Designing a minibinder against an ankyrin repeat protein

A tryptophan in a loop, close to an arginine and a phenylalanine, was the landmark of the site on this target, an ankyrin repeat domain-containing protein from Ruegeria. Nearby helices offered both hydrophobic and acidic side chains. All structures and binding effects described here were computed, and none was measured.

Target sequence: MSEDETQPRVKPDAPVSAKPPKFSELDVTGPAYYGDVAALDRRIADGIDINRTDEATGLSALHVAVGTNNLALTKTLVEEHGAEFFADRFGRWPSLIAIECEVSDELSDYIVSAEAQFLGLSDQD

Starting binder, 73 residues: SLEELLKEIAKDFTPEEIKEILKEAYRAWIKENFPGNYFPLNLGGDEPPEIDLESLEEYIRQAAEKYKAKKKQ

A model of the two together, with the target as the first chain:
């Protein structure tokens, strides 16, 4: 129990940590990191902007959902909560994070298509 | 900017085609700029290595041209 809590885990498929990263309780990135949809929904219902970013990184809930390989949450953020696409403080768009984190093909296909659609890159409309 | 480039490319490609172009470009660009295992969420406070974001646009243009040539076959 005492030996694994200090290992840094930066891969998107990291095991559940007993201690969360240091997120503000008002941020949406903490719930996104842990896939805690109920907490995320409560913060949205309380009026927290779904696009609010972690101060240190500029990551949004969408960036984090993508980077943690969570297709279901990613779809919820985009389709139900209207999450926007933008770069974090290091220039990483959600699509770049998907490729960097080597997420599933299904998620990378989804987020690249959704990002293109957000940017108005579809010639359908 | 990346946004402007993507809008330009969208004139010639469907969303599915744009997806394939971006995946090819990003994978090639990551290989060039992130040697080894870089973990992009950086929630532990580490900054990513210095990266050449301007070159990403060139990778996207090259991937789009390659894809366009493949469509002609």

The binder approached the site with three helices and a long loop between the second and third. Each mutant was made from the running best and compared with it.

The first mutant changed Phe34 to Ser and Phe39 to Glu, both in the long loop, and outperformed the start in silico. Phe34 had only grazed target Glu100, while Phe39 and both replacements lacked steady contacts. Elsewhere, binder Tyr38 gained a hydrogen bond to Glu100, and binder Ile51 a backbone hydrogen bond to target Phe90. Removing underused aromatic rings may have let the loop settle. This became the running best.

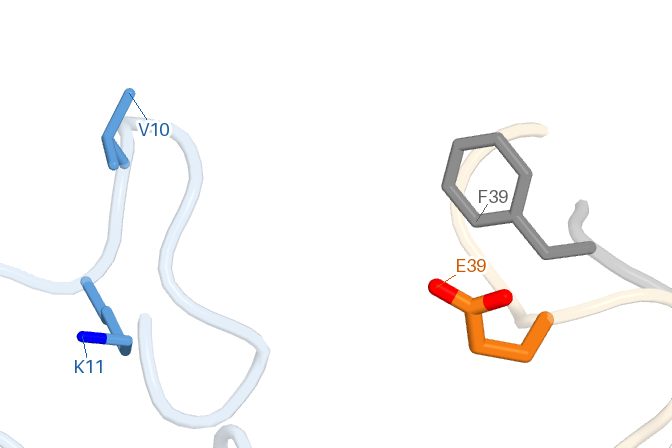
Phe39 to Glu near target Val10 and Lys11, with the old side chain gray, the new one orange and target residues blue. These views use one predicted model apiece and draw its polar contacts as dashes; a bond that most other predictions lack is treated as absent in the text.

Lys7 to Asn in helix 1, combined with Leu41 to Lys in the loop, underperformed in silico. Lys7 had lain against target Leu121 and Leu41 against target Gly67, but the mutant had no reliable placement. Putting a charge into the largely hydrophobic surroundings of Leu41 was a plausible cause, though not one isolated here.

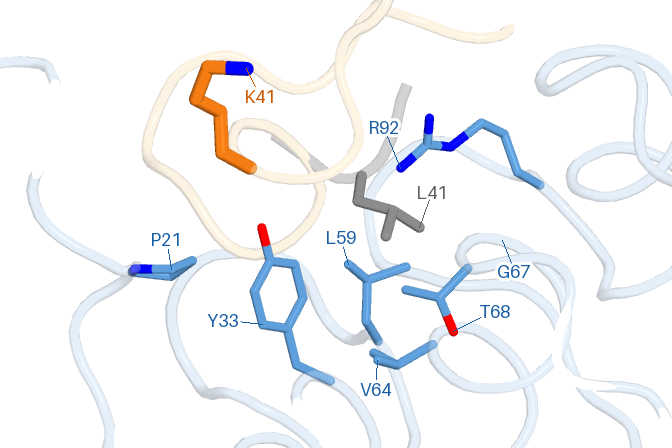
Leu41 to Lys, overlaid on the earlier pose, with target Tyr33, Leu59, Val64 and Gly67.

With Tyr26 to Arg in helix 2, the binder underperformed by a wide margin. The tyrosine had hydrogen-bonded to target Ser95 and rested on target Leu96 and Ile99; the mutant could not be positioned with confidence. A flexible, charged arginine was probably a poor substitute for a flat ring on this hydrophobic patch.

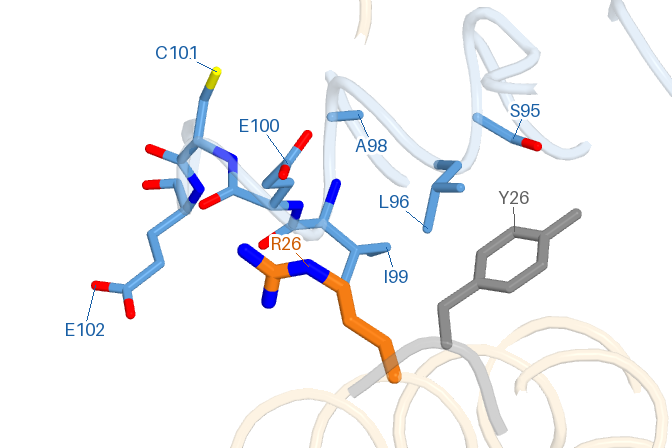
Tyr26 to Arg, overlaid on the earlier pose, with target Ser95, Leu96 and Ile99.

Leu2 to Met, in helix 1, outperformed the running best and was kept. Both side chains touched target Trp93, but the binder shifted, bringing its Glu3 and Leu6 onto that ring and its Lys7 onto target Leu119. Methionine, unbranched and pliable, may have let the helix fit around the tryptophan, offsetting losses that included the salt bridge from binder Lys23 to target Asp109.

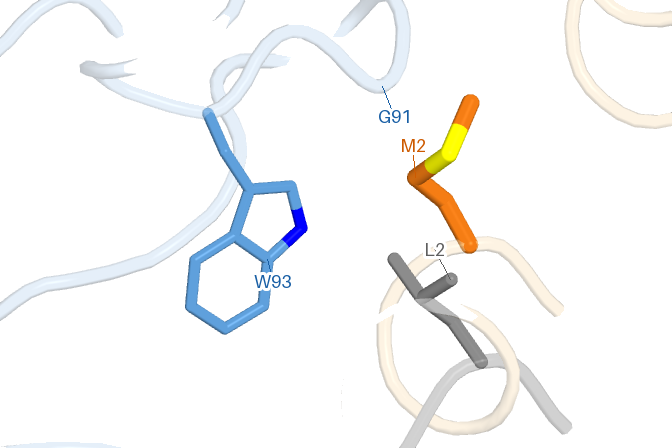
Leu2 to Met beside target Gly91 and Trp93.

Changing Thr14 to Ser, just before helix 2, left performance about level, and the edit was not kept. Neither of these similar residues made steady contact with the target.

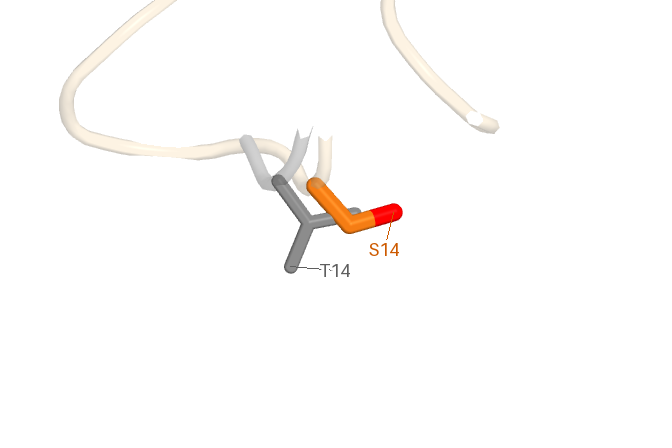
Thr14 to Ser, with no target residue near enough to draw.

A mutant pairing Arg27 to Phe in helix 2 with Pro40 to Phe in the loop underperformed badly in silico. Arg27 had no steady partner, whereas Pro40 had touched target Cys101 and hydrogen-bonded through its backbone to target Arg92. No dependable pose emerged. Losing the rigid, compact proline could have disturbed the loop, although the other phenylalanine may have contributed.

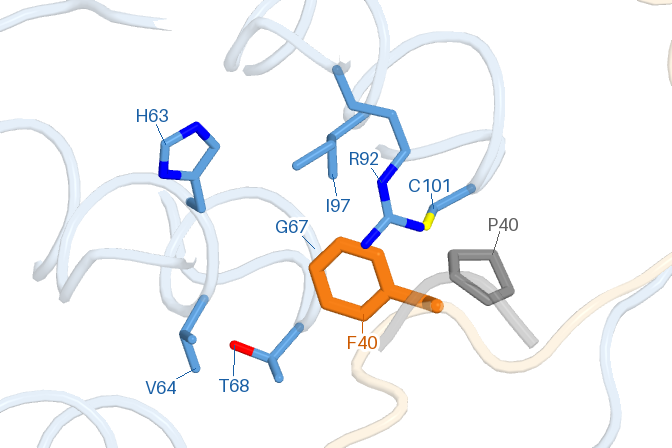
Pro40 to Phe among target Val64, Arg92 and Cys101.

Pro15 to Ser in helix 2 and Ser55 to Asp in helix 3 together roughly matched the running best, which stood. Serine preserved the proline's contact with target Ser113 and added a hydrogen bond, without evident benefit. Position 55 had no steady contact in either form.

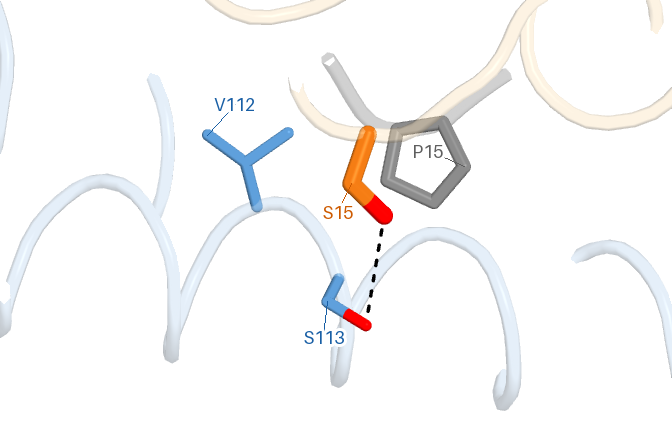
Pro15 to Ser beside target Val112 and Ser113.

The next mutant, Lys7 to Asp in helix 1 with Tyr38 to Thr in the loop, underperformed. Lysine had reached target Leu119, but aspartate merely brushed target Gly120. Threonine lost the tyrosine's hydrogen bonds to target Arg92 and Glu100, and the binder moved, taking its Glu3 and Leu6 off target Trp93. Both replacements may have been too short, and aspartate also brought negative charge near target Asp123.

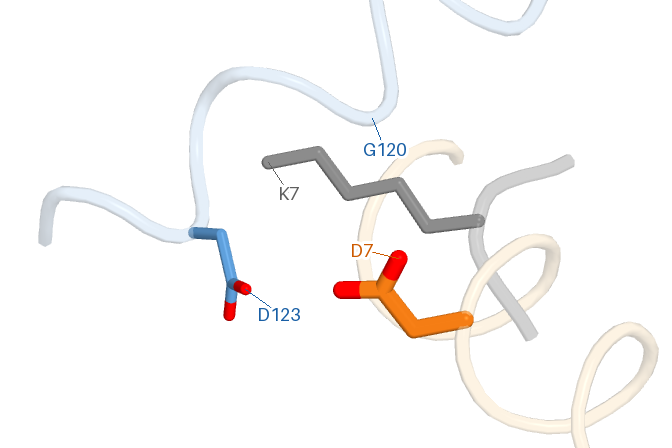
Lys7 to Asp near target Gly120 and Asp123, with the old binder overlaid on the new pose.

Ile30 to Ala in helix 2, together with Glu47 to Asn in the loop, outperformed the running best in silico and replaced it. By this stage neither position touched the target steadily, before or after editing, and binder Tyr38 lost its hydrogen bond to target Arg92. The contacts did not explain the gain.

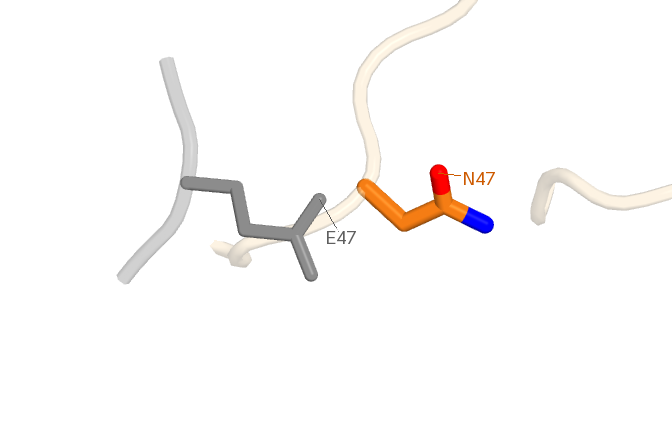
Glu47 to Asn, with the old binder overlaid on the new pose and no target residue within drawing range.

When Pro15 to Phe was tried at the start of helix 2, the mutant underperformed severely. The ring extended the contact with target Ser113 to Ala116 and Ser122, but the binder shifted, and its Leu6, Lys7 and Ile18 left target Trp93, Leu119 and Val112, respectively. Since serine had been tolerated here, bulk was the likelier problem than the loss of proline.

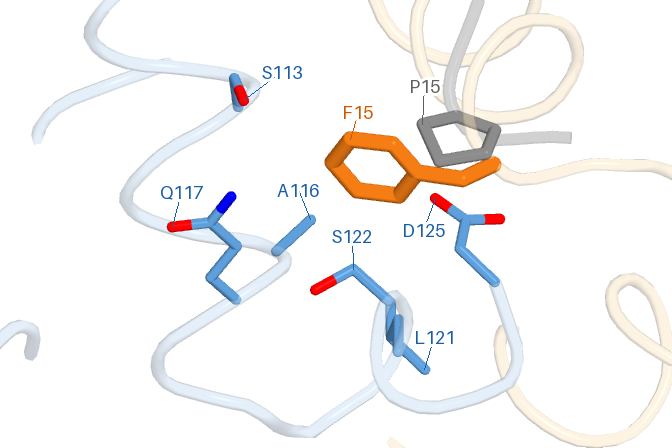
Pro15 to Phe near target Ser113, Ala116 and Ser122, with the old binder overlaid on the new pose.

Leu6 to Ile in helix 1, made with Gly44 to Asn in the loop, also underperformed heavily. Isoleucine stayed on target Trp93 and added target Leu119. In the loop, however, the glycine's backbone hydrogen bond to target Asp54 disappeared, as did binder Leu43's contact with that residue. The loop may have needed glycine's conformational freedom, but the two edits were not separated.

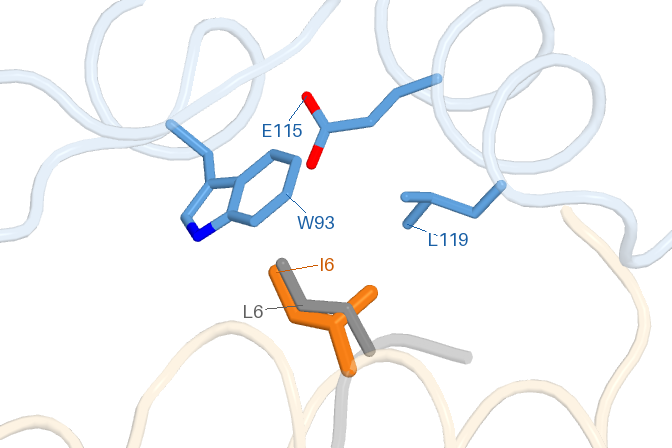
Leu6 to Ile beside target Trp93, Glu115 and Leu119.

A mutant carrying Glu3 to Arg in helix 1 and Leu53 to Ile in helix 3 outperformed the running best, and both edits were carried forward. Arginine retained the contact with target Trp93 and added a hydrogen bond to target Ser122, while isoleucine sat on target Gly91 as leucine had. Binder Lys7 gained a salt bridge to target Asp123, and binder Leu56 reached target Leu96. A positive side chain plausibly suited the aromatic ring and nearby acids, though the credit belonged to the pair.

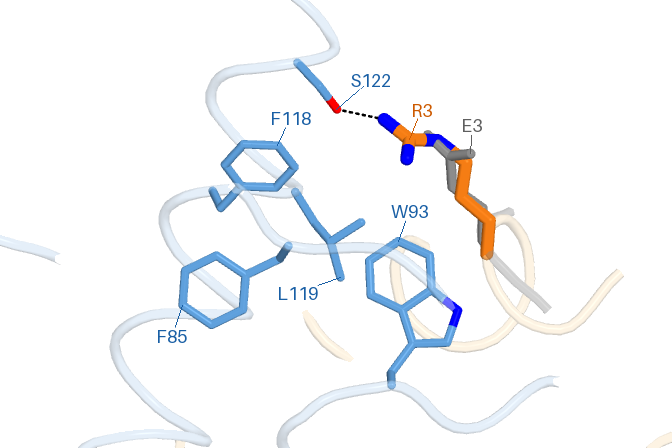
Glu3 to Arg among target Trp93, Leu119 and Ser122.

Two loop edits, Asn37 to Leu and Ile51 to Val, produced a mutant that greatly underperformed in silico. Position 37 had no steady contact either way. Valine traded the isoleucine's packing on target Arg92 for contact with target Gly91 and a backbone hydrogen bond to target Phe90. The binder also shifted, pulling its Met2 and Arg3 off target Trp93 and placing its Glu20 near the like-charged target Asp109, which may have accounted for the drop.

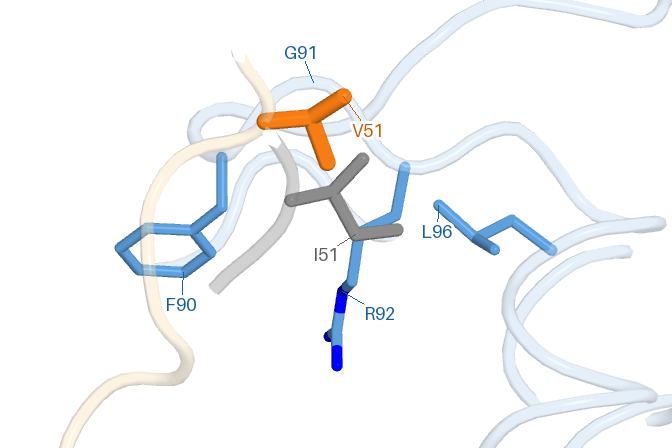
Ile51 to Val near target Phe90, Gly91 and Arg92, with the old binder overlaid on the new pose.

Combining Ile51 to Val with Pro48 to Val, also in the loop, underperformed by a large margin too. Val48 kept the proline's contact with target Phe90 and added target Arg92, and Val51 made the same exchange as before. Binder Pro49, however, lost both Phe90 and Arg92, suggesting a change in loop shape.

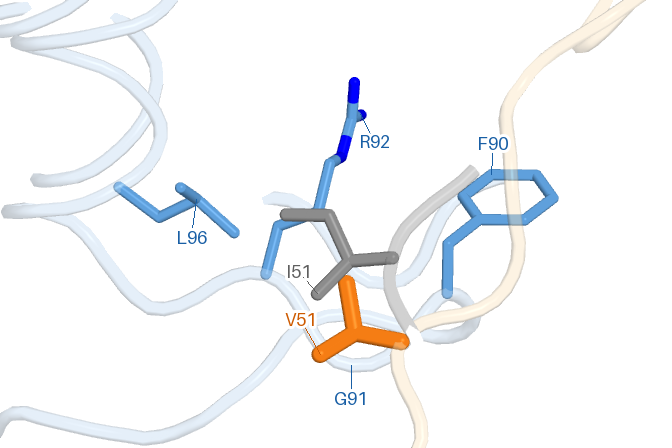
Ile51 to Val beside target Phe90 and Arg92, with the old binder overlaid on the new pose.

On its own, Asn37 to Leu in the loop underperformed sharply. Leucine made only a glancing contact with target Glu100, while binder Met2 lost target Trp93 and Leu96, and binder Leu22 lost target Ile99. This edit was therefore sufficient for a large loss without the valine at position 51. Although it had no steady target contact, the asparagine may have helped shape the loop.

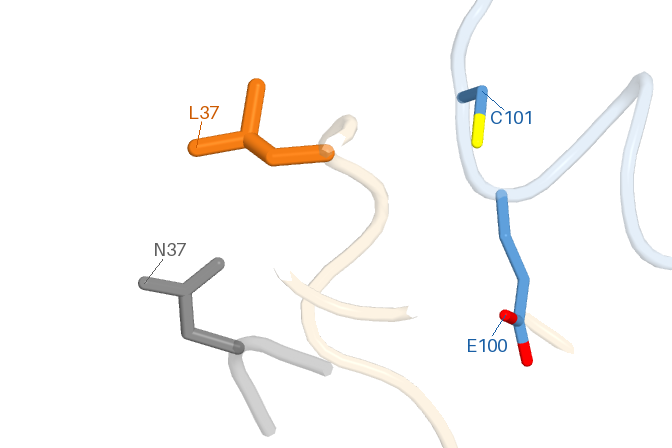
Asn37 to Leu near target Glu100 and Cys101, with the old binder overlaid on the new pose.

Leu6 to Val in helix 1, paired with Ile51 to Val in the loop, underperformed in silico. Position 6 moved from target Trp93 to Leu119, position 51 again gave up target Arg92 for Phe90 and Gly91, and binder Arg3 left the tryptophan as the pose changed. Shorter side chains may have fitted less well, although neither valine was tested alone.

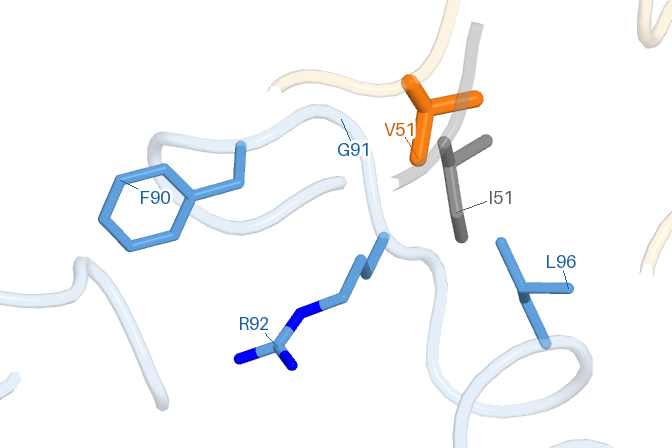
Ile51 to Val with target Phe90, Gly91, Arg92 and Leu96, and the old binder overlaid on the new pose.

With Ala10 to Leu in helix 1 and Leu56 to Tyr in helix 3, the mutant underperformed markedly. Leu10 remained on target Ala116, and Tyr56 kept target Leu96 while adding a hydrogen bond to target Glu100. Binder Met2 lost Leu96, however, and binder Pro49 lost target Arg92. The extra bulk may have crowded out existing contacts.

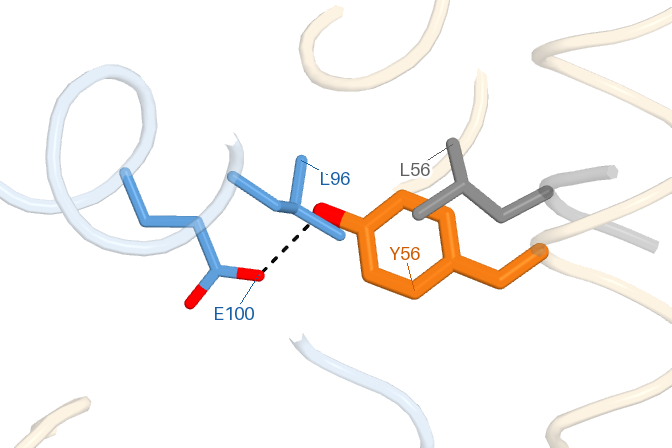
Leu56 to Tyr beside target Leu96 and Glu100.

The best design overall was the mutant that introduced Arg3 and Ile53, having inherited Met2, Ala30, Ser34, Glu39 and Asn47. It far outperformed the start in silico, with a confidently predicted interface.

Final sequence: SMRELLKEIAKDFTPEEIKEILKEAYRAWAKENSPGNYEPLNLGGDNPPEIDIESLEEYIRQAAEKYKAKKKQ

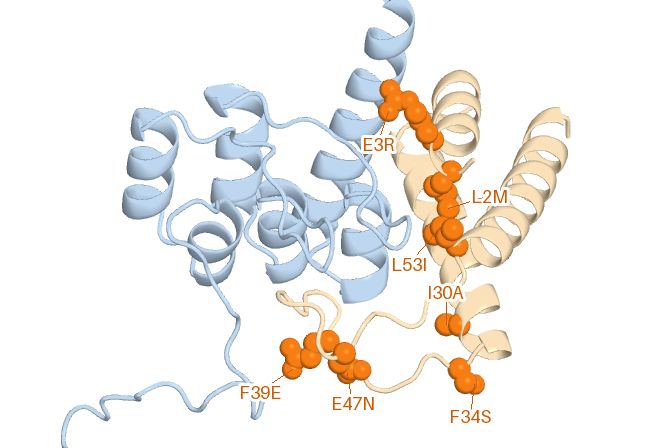
The final complex, with the target pale blue, the binder pale orange and side chains that differ from the start as orange spheres.

Against this target, the predictions favored a first helix that covered Trp93 with long side chains: binder Met2, Arg3 and Leu6. Target Leu96 and Ile99 called for hydrophobic or aromatic partners, supplied by binder Leu56, Leu22 and Tyr26. Positive charge suited the acidic edges, where binder Lys7 and Lys11 met target Asp123, and binder Lys19 met target Asp105 and Asp109.

In the binder's loop, the favored arrangement placed Tyr38 in a hydrogen bond with target Glu100, the hydrophobic Leu41 and Leu43 around target Tyr33, and Pro40, Pro48, Pro49 and Ile51 along target Phe90 and Arg92. Single edits argued most clearly against arginine at binder position 26, a bulky ring at 15 and leucine at 37. Paired edits suggested, less firmly, keeping Ala10 small and leaving Pro40, Gly44 and Pro48 intact. New contacts were generally not worth having, in these predictions, when they came at the expense of the fit around target Trp93.